# Editing a minibinder against an HTH marR-type domain-containing protein

The target was an HTH marR-type domain-containing protein from Alphaproteobacteria.

Target sequence: MDQAPIIPLLEAIELFKCSTPMFQSKFDYAILVLVAGAERRSEDCTMTQIQRRLGVSYPTARRAIQRLVDVKIVKISSSQEDSRSTCLVFTENGRQKFGQFADQVSLEFTRLKPVLSA

Starting binder: SWDKEDILKFLKLLMDYIKNLIKESDDEEKNEEFQETYDEVKELYDEVKDTPEEDVDIEGVMPKIVKFLFSISFILN

Computed backbone of the complex, before any changes:
Amino acid sequence: MDQAPIIPLLEAIELFKCSTPMFQSKFDYAILVLVAGAERRSEDCTMTQIQRRLGVSYPTARRAIQRLVDVKIVKISSSQEDSRSTCLVFTENGRQKFGQFADQVSLEFTRLKPVLSA
Amino acid sequence: SWDKEDILKFLKLLMDYIKNLIKESDDEEKNEEFQETYDEVKELYDEVKDTPEEDVDIEGVMPKIVKFLFSISFILN
């Protein structure tokens, strides 16, 4: 039973939880992935889509989103398809910090690949 | 980059890791949360296993793996 490959990933996550405002709730990562994916596809990430994808009540989703807005990781913007609808987008700081996390995690997964093959 | 085999191997390691956490813990509430995470990992494992290699959405799976690691981290807190 070799657990060594998982420990560095958990340690990296703990460091990010302790050092940034964007991973203080168990929903934060899932929300930011949705925002990042929508941005990559040039699509809107609406409040309704987030609530549906998280599978939680609307008040729970709204509280999690508001926390990320309050700490300036994301902001509310108008929908591209319907200017009356709102969507969630990264701030410049949030995009930079989430990108740094995603890059660091990607490096850890790349490092693990040869270990998985052993 | 990872392929289907890499994903399946890692998900199996993750399932084994969670089972060991449950085995080593006598905290019933944490163990219920670990079991829930285990079940989610197993569901993804079965889904990927049943998906032809050319159809596996690697880019969609990797964020789910990270989500599981966050879940474990918040339980261990």

All structures and binding effects described here came from computation, not from measurement.

## 1. F10W/I72E

F10W/I72E gave a large predicted loss against the starting binder, which remained the working design. In binder helix 1, Phe10 had nestled among the target's Ile6, Leu9, Leu112 and Leu116, while Ile72 in helix 3 had touched target Leu10. The mutant could not be placed reliably on the target. Tryptophan may have been too bulky, or glutamate too polar beside a leucine, but the two effects could not be separated.

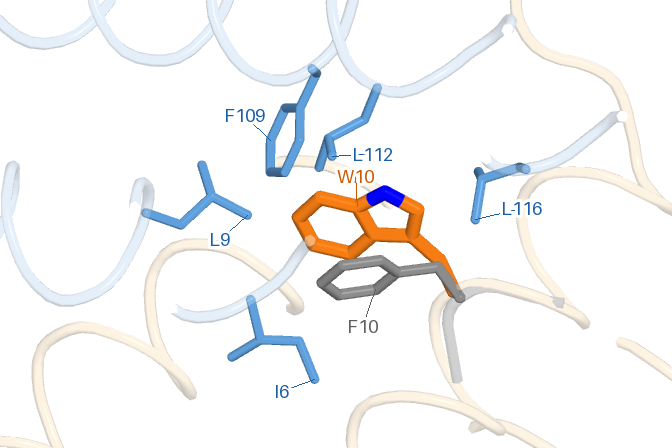
F10W laid onto the earlier design's pose near target Ile6, Leu9, Leu112 and Leu116, with the old side chain gray, the new one orange and target residues blue. The close-ups each come from a single predicted structure, whose polar contacts are dashed; the text follows the consensus of the predictions, so the two can differ.

## 2. K9F/L69R

By the model, K9F/L69R was far less likely to bind. Binder Lys9 had hydrogen-bonded to the backbone of target Leu116, and binder Leu69 had rested against the target's Leu9, Leu10 and Ile13. No dependable binding arrangement emerged for the mutant. Arginine seemed the likelier culprit, since burying a charge among aliphatic side chains is costly.

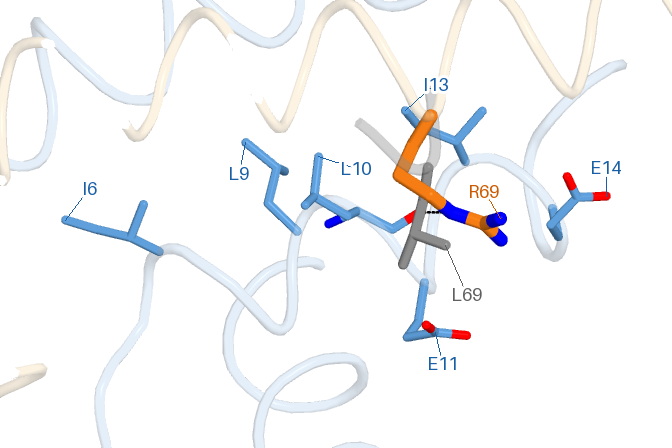
L69R with target Leu9, Leu10, Ile13 and Glu14.

## 3. S1Q/D3S/E24K/D50N

S1Q/D3S/E24K/D50N ranked lower than the working design. At the binder's N-terminus, Gln1 lost the backbone hydrogen bond that Ser1 had made to target Lys113, which position 3 only grazed before and after. Binder positions 24 and 50, in helices 1 and 2, had no lasting contact with the target. The contacts did not settle the cause, as the edits also made the binder's net charge more positive.

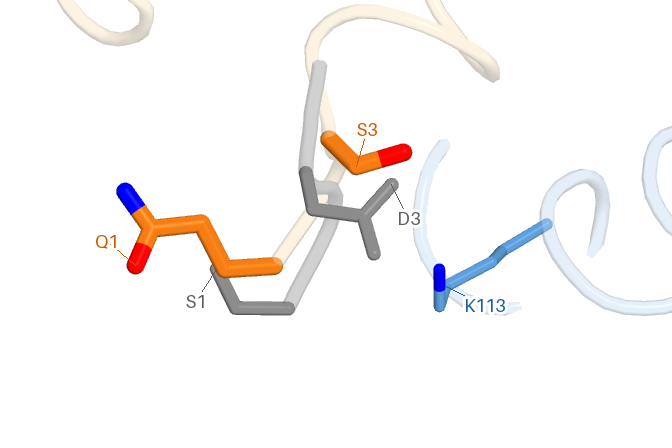
S1Q and D3S beside target Lys113.

## 4. M62Q/S73D

M62Q/S73D left predicted binding about the same and was not kept. In binder helix 3, Gln62 retained methionine's contact with target Phe109 and added Val105. Binder Ser73 had hydrogen-bonded to the target's Glu14 and Lys17. Aspartate instead formed a salt bridge with that lysine while sitting near the negatively charged glutamate, so attraction and repulsion may have cancelled.

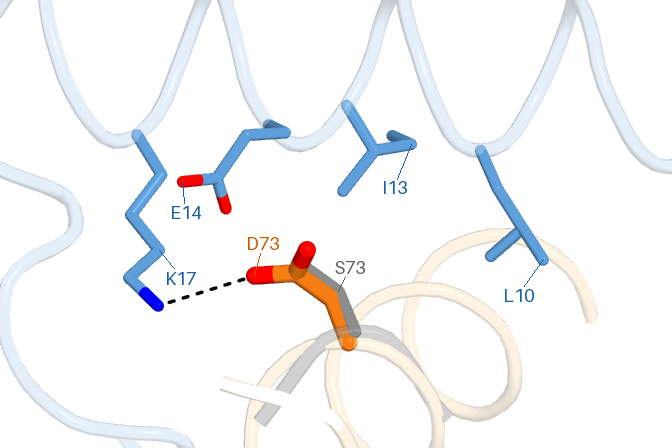
S73D with target Ile13, Glu14 and Lys17.

## 5. M62I/F74V

M62I/F74V was predicted to impair binding severely. Binder position 62 still touched target Phe109. However, binder Phe74 in helix 3 had lain across the target's Lys17, Gln24, Ser25 and Lys26, a surface that valine scarcely reached. Binder Ser73 also lost its backbone hydrogen bond to target Lys17. Even polar residues offer carbon surfaces to a flat ring, and losing that packing was the probable cause.

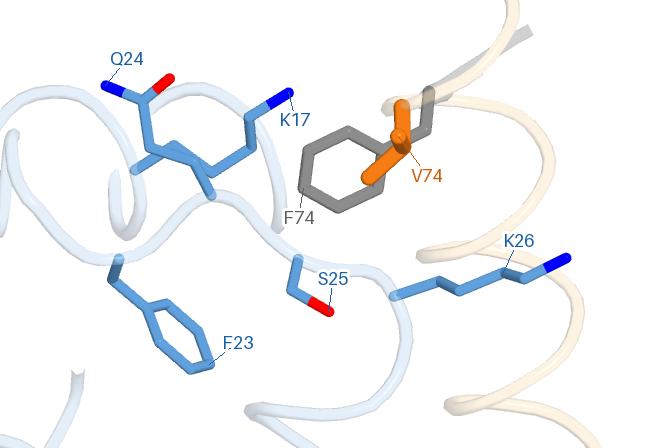
F74V with target Lys17 and Phe23 through Lys26.

## 6. S1Q/K9R

The predicted effect of S1Q/K9R was neutral, so the working design stood. Binder Gln1 gave up the hydrogen bond to target Lys113, and binder Arg9 the one to target Leu116, while binder Asp16 picked up a contact with target Met1. Both bonds looked dispensable, which suggested that S1Q alone had not caused the loss in mutant 3.

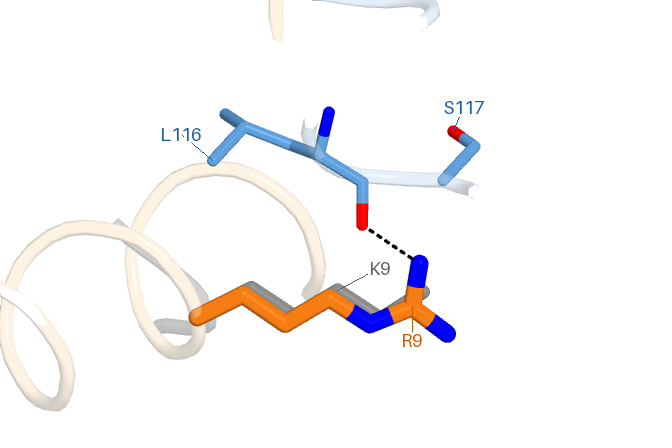
K9R beside target Leu116 and Ser117.

## 7. D6E/F10I/M62Q/V66I

D6E/F10I/M62Q/V66I brought a predicted loss. Binder Glu6 preserved the salt bridge to target Lys113 and added a hydrogen bond to Ser117. In helix 3, Gln62 stayed on target Phe109 and Ile66 newly reached target Val105. But binder Ile10 touched only the target's Phe109 and Leu112, letting go of Ile6, Leu9 and Leu116, and binder Trp2 lost its hydrogen bond to the backbone of target Phe109. Poorer filling of the hydrophobic pocket may have outweighed the additions.

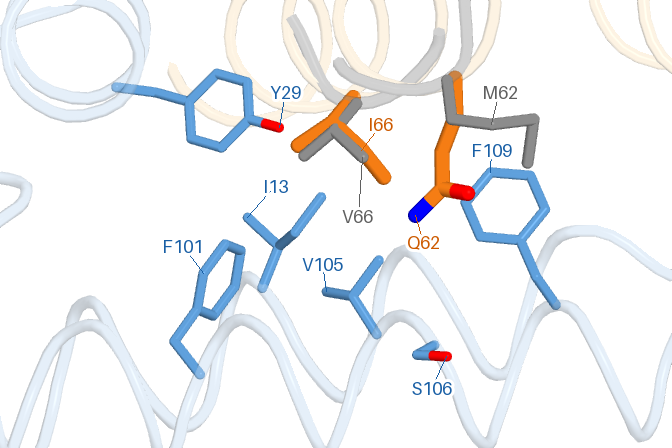
V66I and M62Q with target Tyr29, Phe101, Val105 and Phe109.

## 8. Y17F/F70M

Y17F/F70M ranked level with the working design and was set aside. In binder helix 1, Phe17 kept tyrosine's contacts with target Ile6 and Leu10 but dropped Gln3 and Ile7. In helix 3, Met70 met the same target residues as Phe70 had: Ile13, Lys17, Phe23, Tyr29 and Phe101. Apparently the tyrosine hydroxyl was optional, and flexible, nonpolar methionine could stand in for the ring at 70.

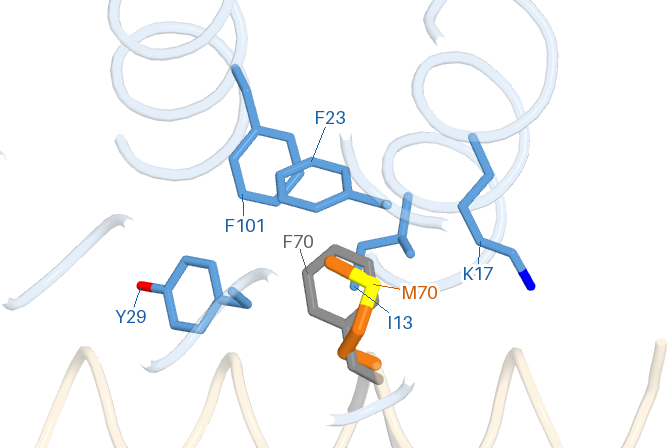
F70M among target Ile13, Lys17, Phe23, Tyr29 and Phe101.

## 9. K9E/M62S/V66R/F74G

For K9E/M62S/V66R/F74G, the predicted effect was strongly negative. The model found no trustworthy complex, so the new contacts were unknown. Binder Val66 had faced the target's aromatic Tyr29, Phe101 and Phe109, probably a poor home for a long, charged arginine. Glycine also removed the binder's ring at 74 and may have weakened the helix, while the other edits replaced side chains that had touched target Leu116 and Phe109.

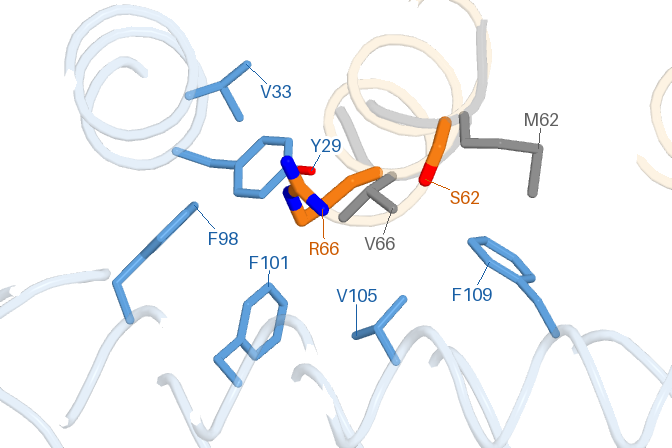
V66R and M62S laid onto the earlier design's pose near target Tyr29, Phe101, Val105 and Phe109.

## 10. D16Y/F70E

D16Y/F70E ranked far lower. Binder position 16, previously without a stable partner, now touched target Met1. Binder Glu70 left the target's Phe23 and Phe101, forming a salt bridge with Lys17 and hydrogen bonds to the backbone of Asp28, Tyr29 and Ala30. Binder Val66 also lost target Phe101. The new polar bonds probably could not repay the lost hydrophobic packing, especially with the like charge of target Asp28 nearby.

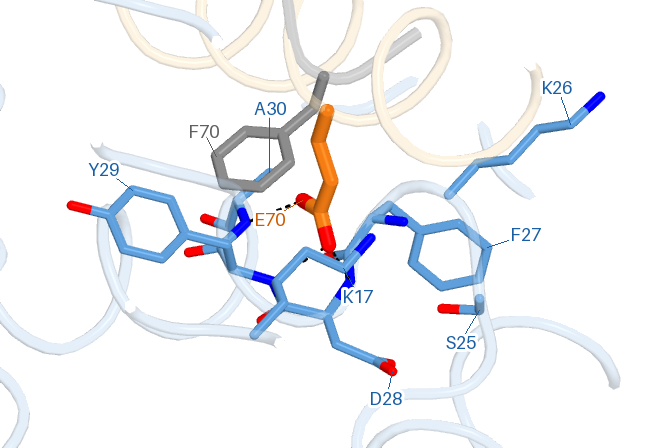
F70E with target Lys17, Asp28, Tyr29 and Ala30.

## 11. D6I/Y17F/K67R/F70M

D6I/Y17F/K67R/F70M made no appreciable difference to predicted binding and was not adopted. Binder Ile6 traded the salt bridge with target Lys113 for contact with Leu116 and Ser117, and binder Arg67 leaned on target Tyr29 as lysine had. The binder's Phe17 and Met70 behaved much as in mutant 8, though the methionine missed target Phe101. The salt bridge thus seemed replaceable.

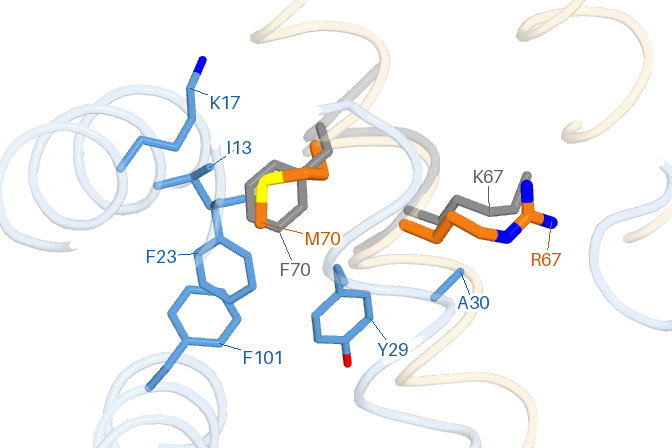
F70M and K67R with target Ile13, Phe23, Tyr29 and Phe101.

## 12. P63I/I65M

P63I/I65M gave a predicted gain and became the working design. Both helix 3 positions kept their partners, with Ile63 on target Tyr29 and Val33, and Met65 on target Phe109. Binder Phe10 exchanged target Leu116 for Phe109. These similar contacts did not explain the gain. Replacing proline might have steadied the helix, or either new side chain might have fitted more closely, but neither edit was tested alone.

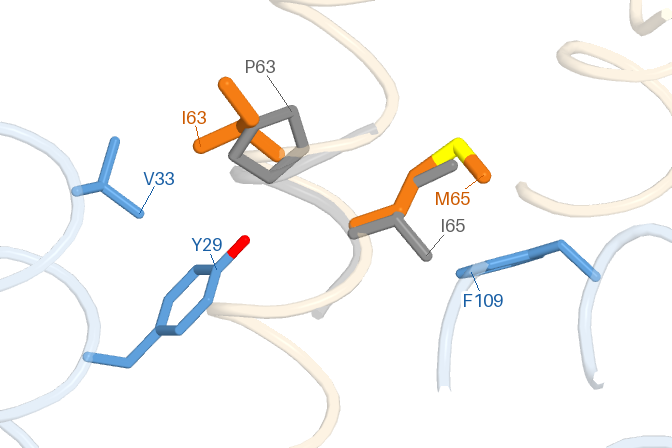
P63I and I65M with target Tyr29, Val33 and Phe109.

## 13. K9Q/L13I/Y17D/S73N

K9Q/L13I/Y17D/S73N was much less likely to bind than the new working design, by the model. Binder Gln9 still touched target Leu116, and binder Asn73 maintained hydrogen bonds to target Glu14 and Lys17. In helix 1, however, Ile13 lost target Ile6 and Asp17 lost target Leu10. Swapping an aromatic ring for a short, charged group against this greasy target helix was the most plausible problem.

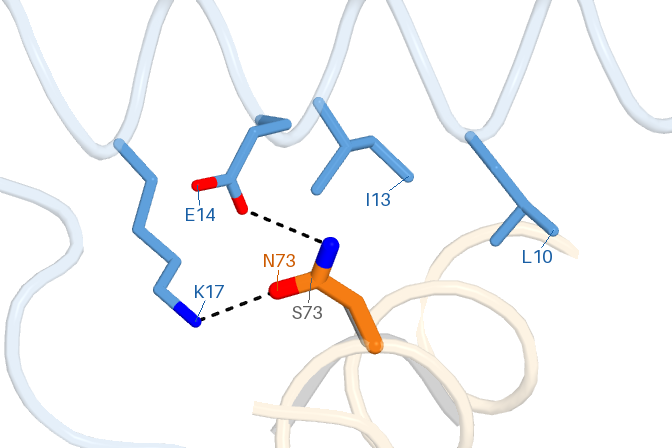
S73N with target Ile13, Glu14 and Lys17.

## 14. L13W/Y17I

A large predicted loss followed L13W/Y17I. Binder Leu13 had touched the target's Pro5 and Ile6; tryptophan additionally reached its Met1, Gln3, Leu112 and Leu116 and hydrogen-bonded to its Asp2 backbone. Meanwhile the binder's Ile17, Phe10 and Ile63 lost target Leu10, Leu9 and Tyr29, respectively. Contacts gained around the target's ends may have come at the expense of more valuable central packing.

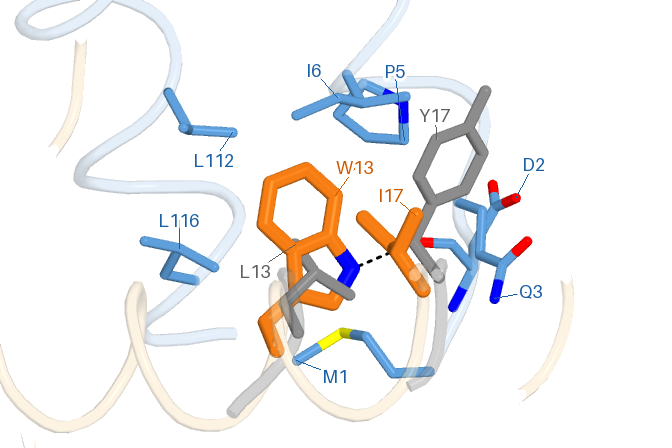
L13W and Y17I with target Met1, Asp2, Pro5, Ile6 and Leu116.

## 15. F10Y/Y17K/L69S/F70W

F10Y/Y17K/L69S/F70W was predicted to impair binding greatly. Every edited binder position shed hydrophobic partners: Tyr10 lost target Leu9 and Phe109, Lys17 lost target Leu10, Ser69 lost target Leu10 and Ile13, and Trp70 lost target Phe101. No single edit could be blamed, but added polarity and altered size together appeared to suit this nonpolar surface poorly.

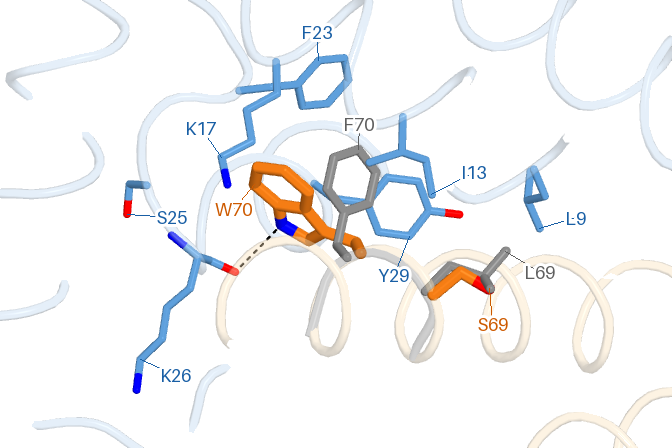
F70W and L69S with target Leu9, Ile13, Phe23 and Tyr29.

## 16. K9Y/M62Y/I63L/F74N

K9Y/M62Y/I63L/F74N ranked far below the working design. The binder's new tyrosines kept the existing contacts with target Leu116 and Phe109. Binder Leu63 made a backbone hydrogen bond to target Tyr29 but lost isoleucine's packing there and on Val33. Binder Asn74 hydrogen-bonded to target Lys17 and touched Lys26, leaving Gln24 and Ser25 uncovered. As in mutant 10, polar bonds seemed a poor exchange for broad side-chain contact.

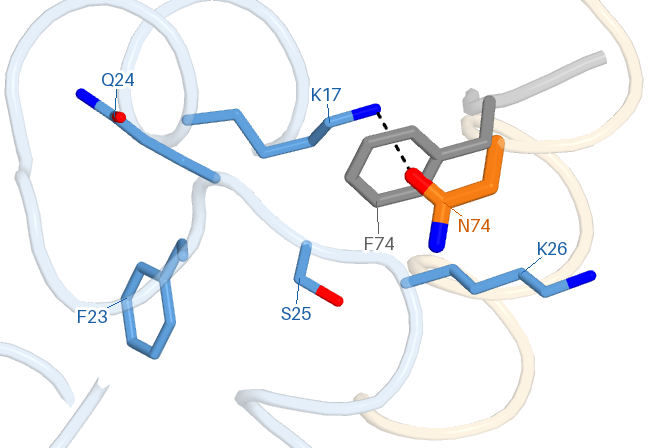
F74N with target Lys17 and Phe23 through Lys26.

## 17. L13M/E43A/V66T/F70M

L13M/E43A/V66T/F70M was predicted to improve binding, and all four edits entered the working design. Binder Met13 held target Pro5 and Ile6 while extending to Leu116. Binder Thr66, similar in shape to valine, kept target Tyr29 and Phe101 and swapped Phe109 for Val105. Binder Met70 retained the ring's partners and added target Lys17, whereas position 43 in helix 2 still made no consistent contact. Flexible methionines may have fitted the surface better, and alanine favors helices. Still, F70M had appeared in two neutral mutants, and no edit could take sole credit.

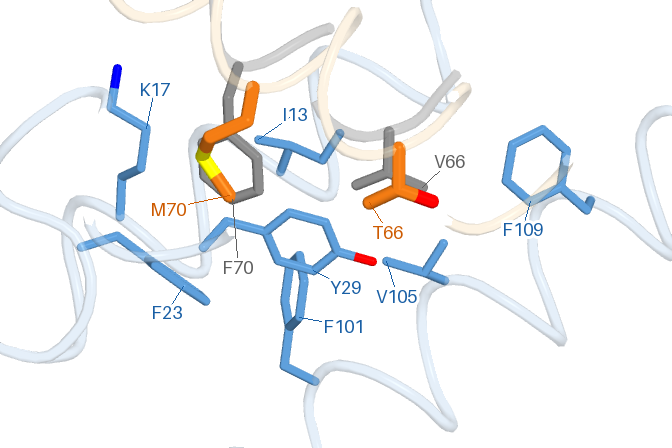
F70M and V66T with target Lys17, Tyr29, Phe101, Val105 and Phe109.

## 18. Y17D/F74A

Y17D/F74A had a strongly negative predicted effect. Binder Asp17 again kept target Ile6 but lost Leu10. Binder Ala74 merely brushed target Lys17, where phenylalanine had covered it along with Phe23 through Lys26. A new salt bridge between binder Glu59 and target Arg40 apparently could not compensate for removing both rings.

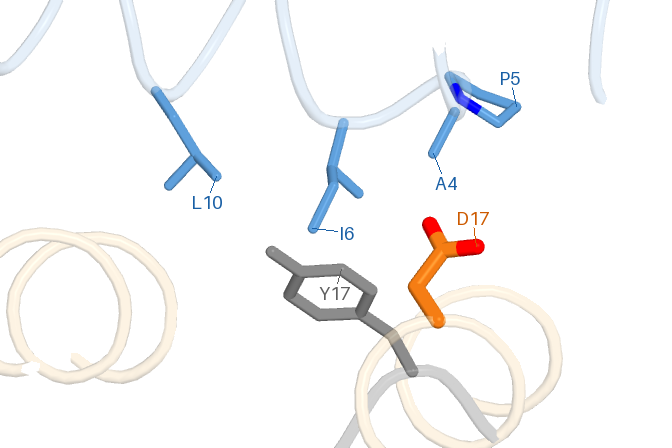
Y17D with target Pro5, Ile6 and Leu10.

## 19. W2M/F74E

The model rated W2M/F74E far less likely to bind. In the binder's N-terminal loop, Trp2 had lain against the target's Phe109, Lys113 and Leu116 and hydrogen-bonded to the Phe109 backbone. Methionine, lacking the indole NH, kept only the packing against that phenylalanine. Binder Glu74 hardly engaged target Lys17 and Lys26 despite their opposite charge, and the bridge from binder Glu59 to target Arg40 reappeared. Either missing ring could have driven the loss.

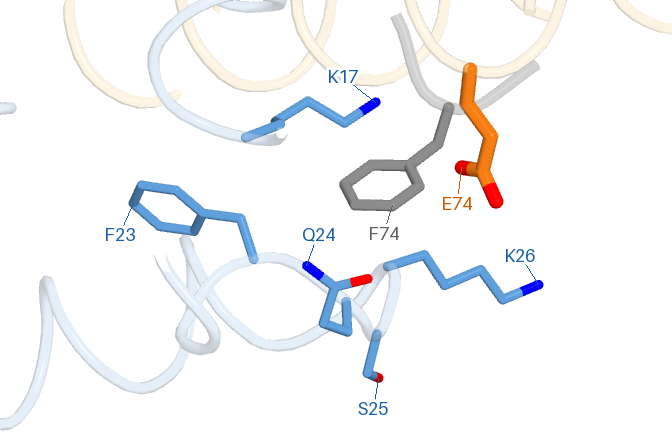
F74E with target Lys17 and Phe23 through Lys26.

## The final design and what this target wants

The best design overall was mutant 17, which ranked higher than the start and carried L13M/E43A/P63I/I65M/V66T/F70M.

Final binder: SWDKEDILKFLKMLMDYIKNLIKESDDEEKNEEFQETYDEVKALYDEVKDTPEEDVDIEGVMIKMTKFLMSISFILN

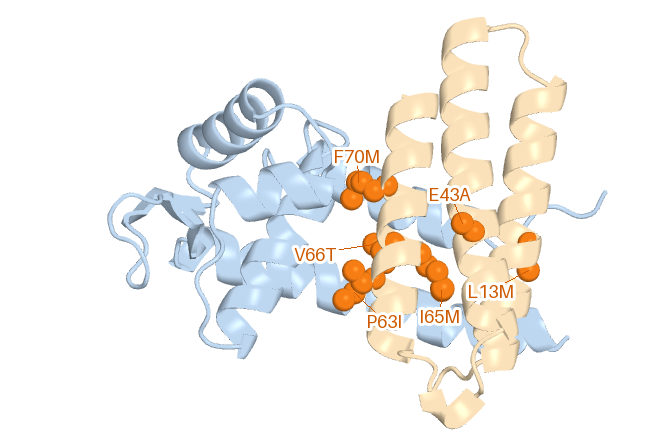
The final complex, with the target pale blue, the binder pale orange and side chains that differ from the start as orange spheres.

The predictions favored a broad hydrophobic face built from binder helices 1 and 3. On helix 1, that meant Phe10 against target Leu9, Phe109 and Leu112, and a tyrosine or phenylalanine at 17 over target Ile6 and Leu10. On helix 3, it meant Leu69 against target Leu9, Leu10 and Ile13, methionine or phenylalanine at 70 among the target's aromatic rings, and Phe74 across target Lys17 and the Phe23 to Lys26 loop. Every mutant that replaced binder Phe10, Leu69 or Phe74 ranked lower, although each carried other edits too.

Predicted gains came from grouped edits that preserved this face, leaving the binder with methionine at 13, 65 and 70, isoleucine at 63 and a compact threonine at 66. Binder Trp2 looked worth keeping, on thinner evidence. Binder positions 6, 9, 62, 67 and 73 were more forgiving, each accepting a substitution in a neutral mutant.

The predictions disfavored designs with charges at binder positions 17, 66, 69, 70 or 74, small side chains at 69 or 74, or tryptophan at 10, 13 or 70. Extra hydrogen bonds and salt bridges did not rescue mutants that gave up central packing, so the modelled preference was for well-fitted, mostly nonpolar side chains first.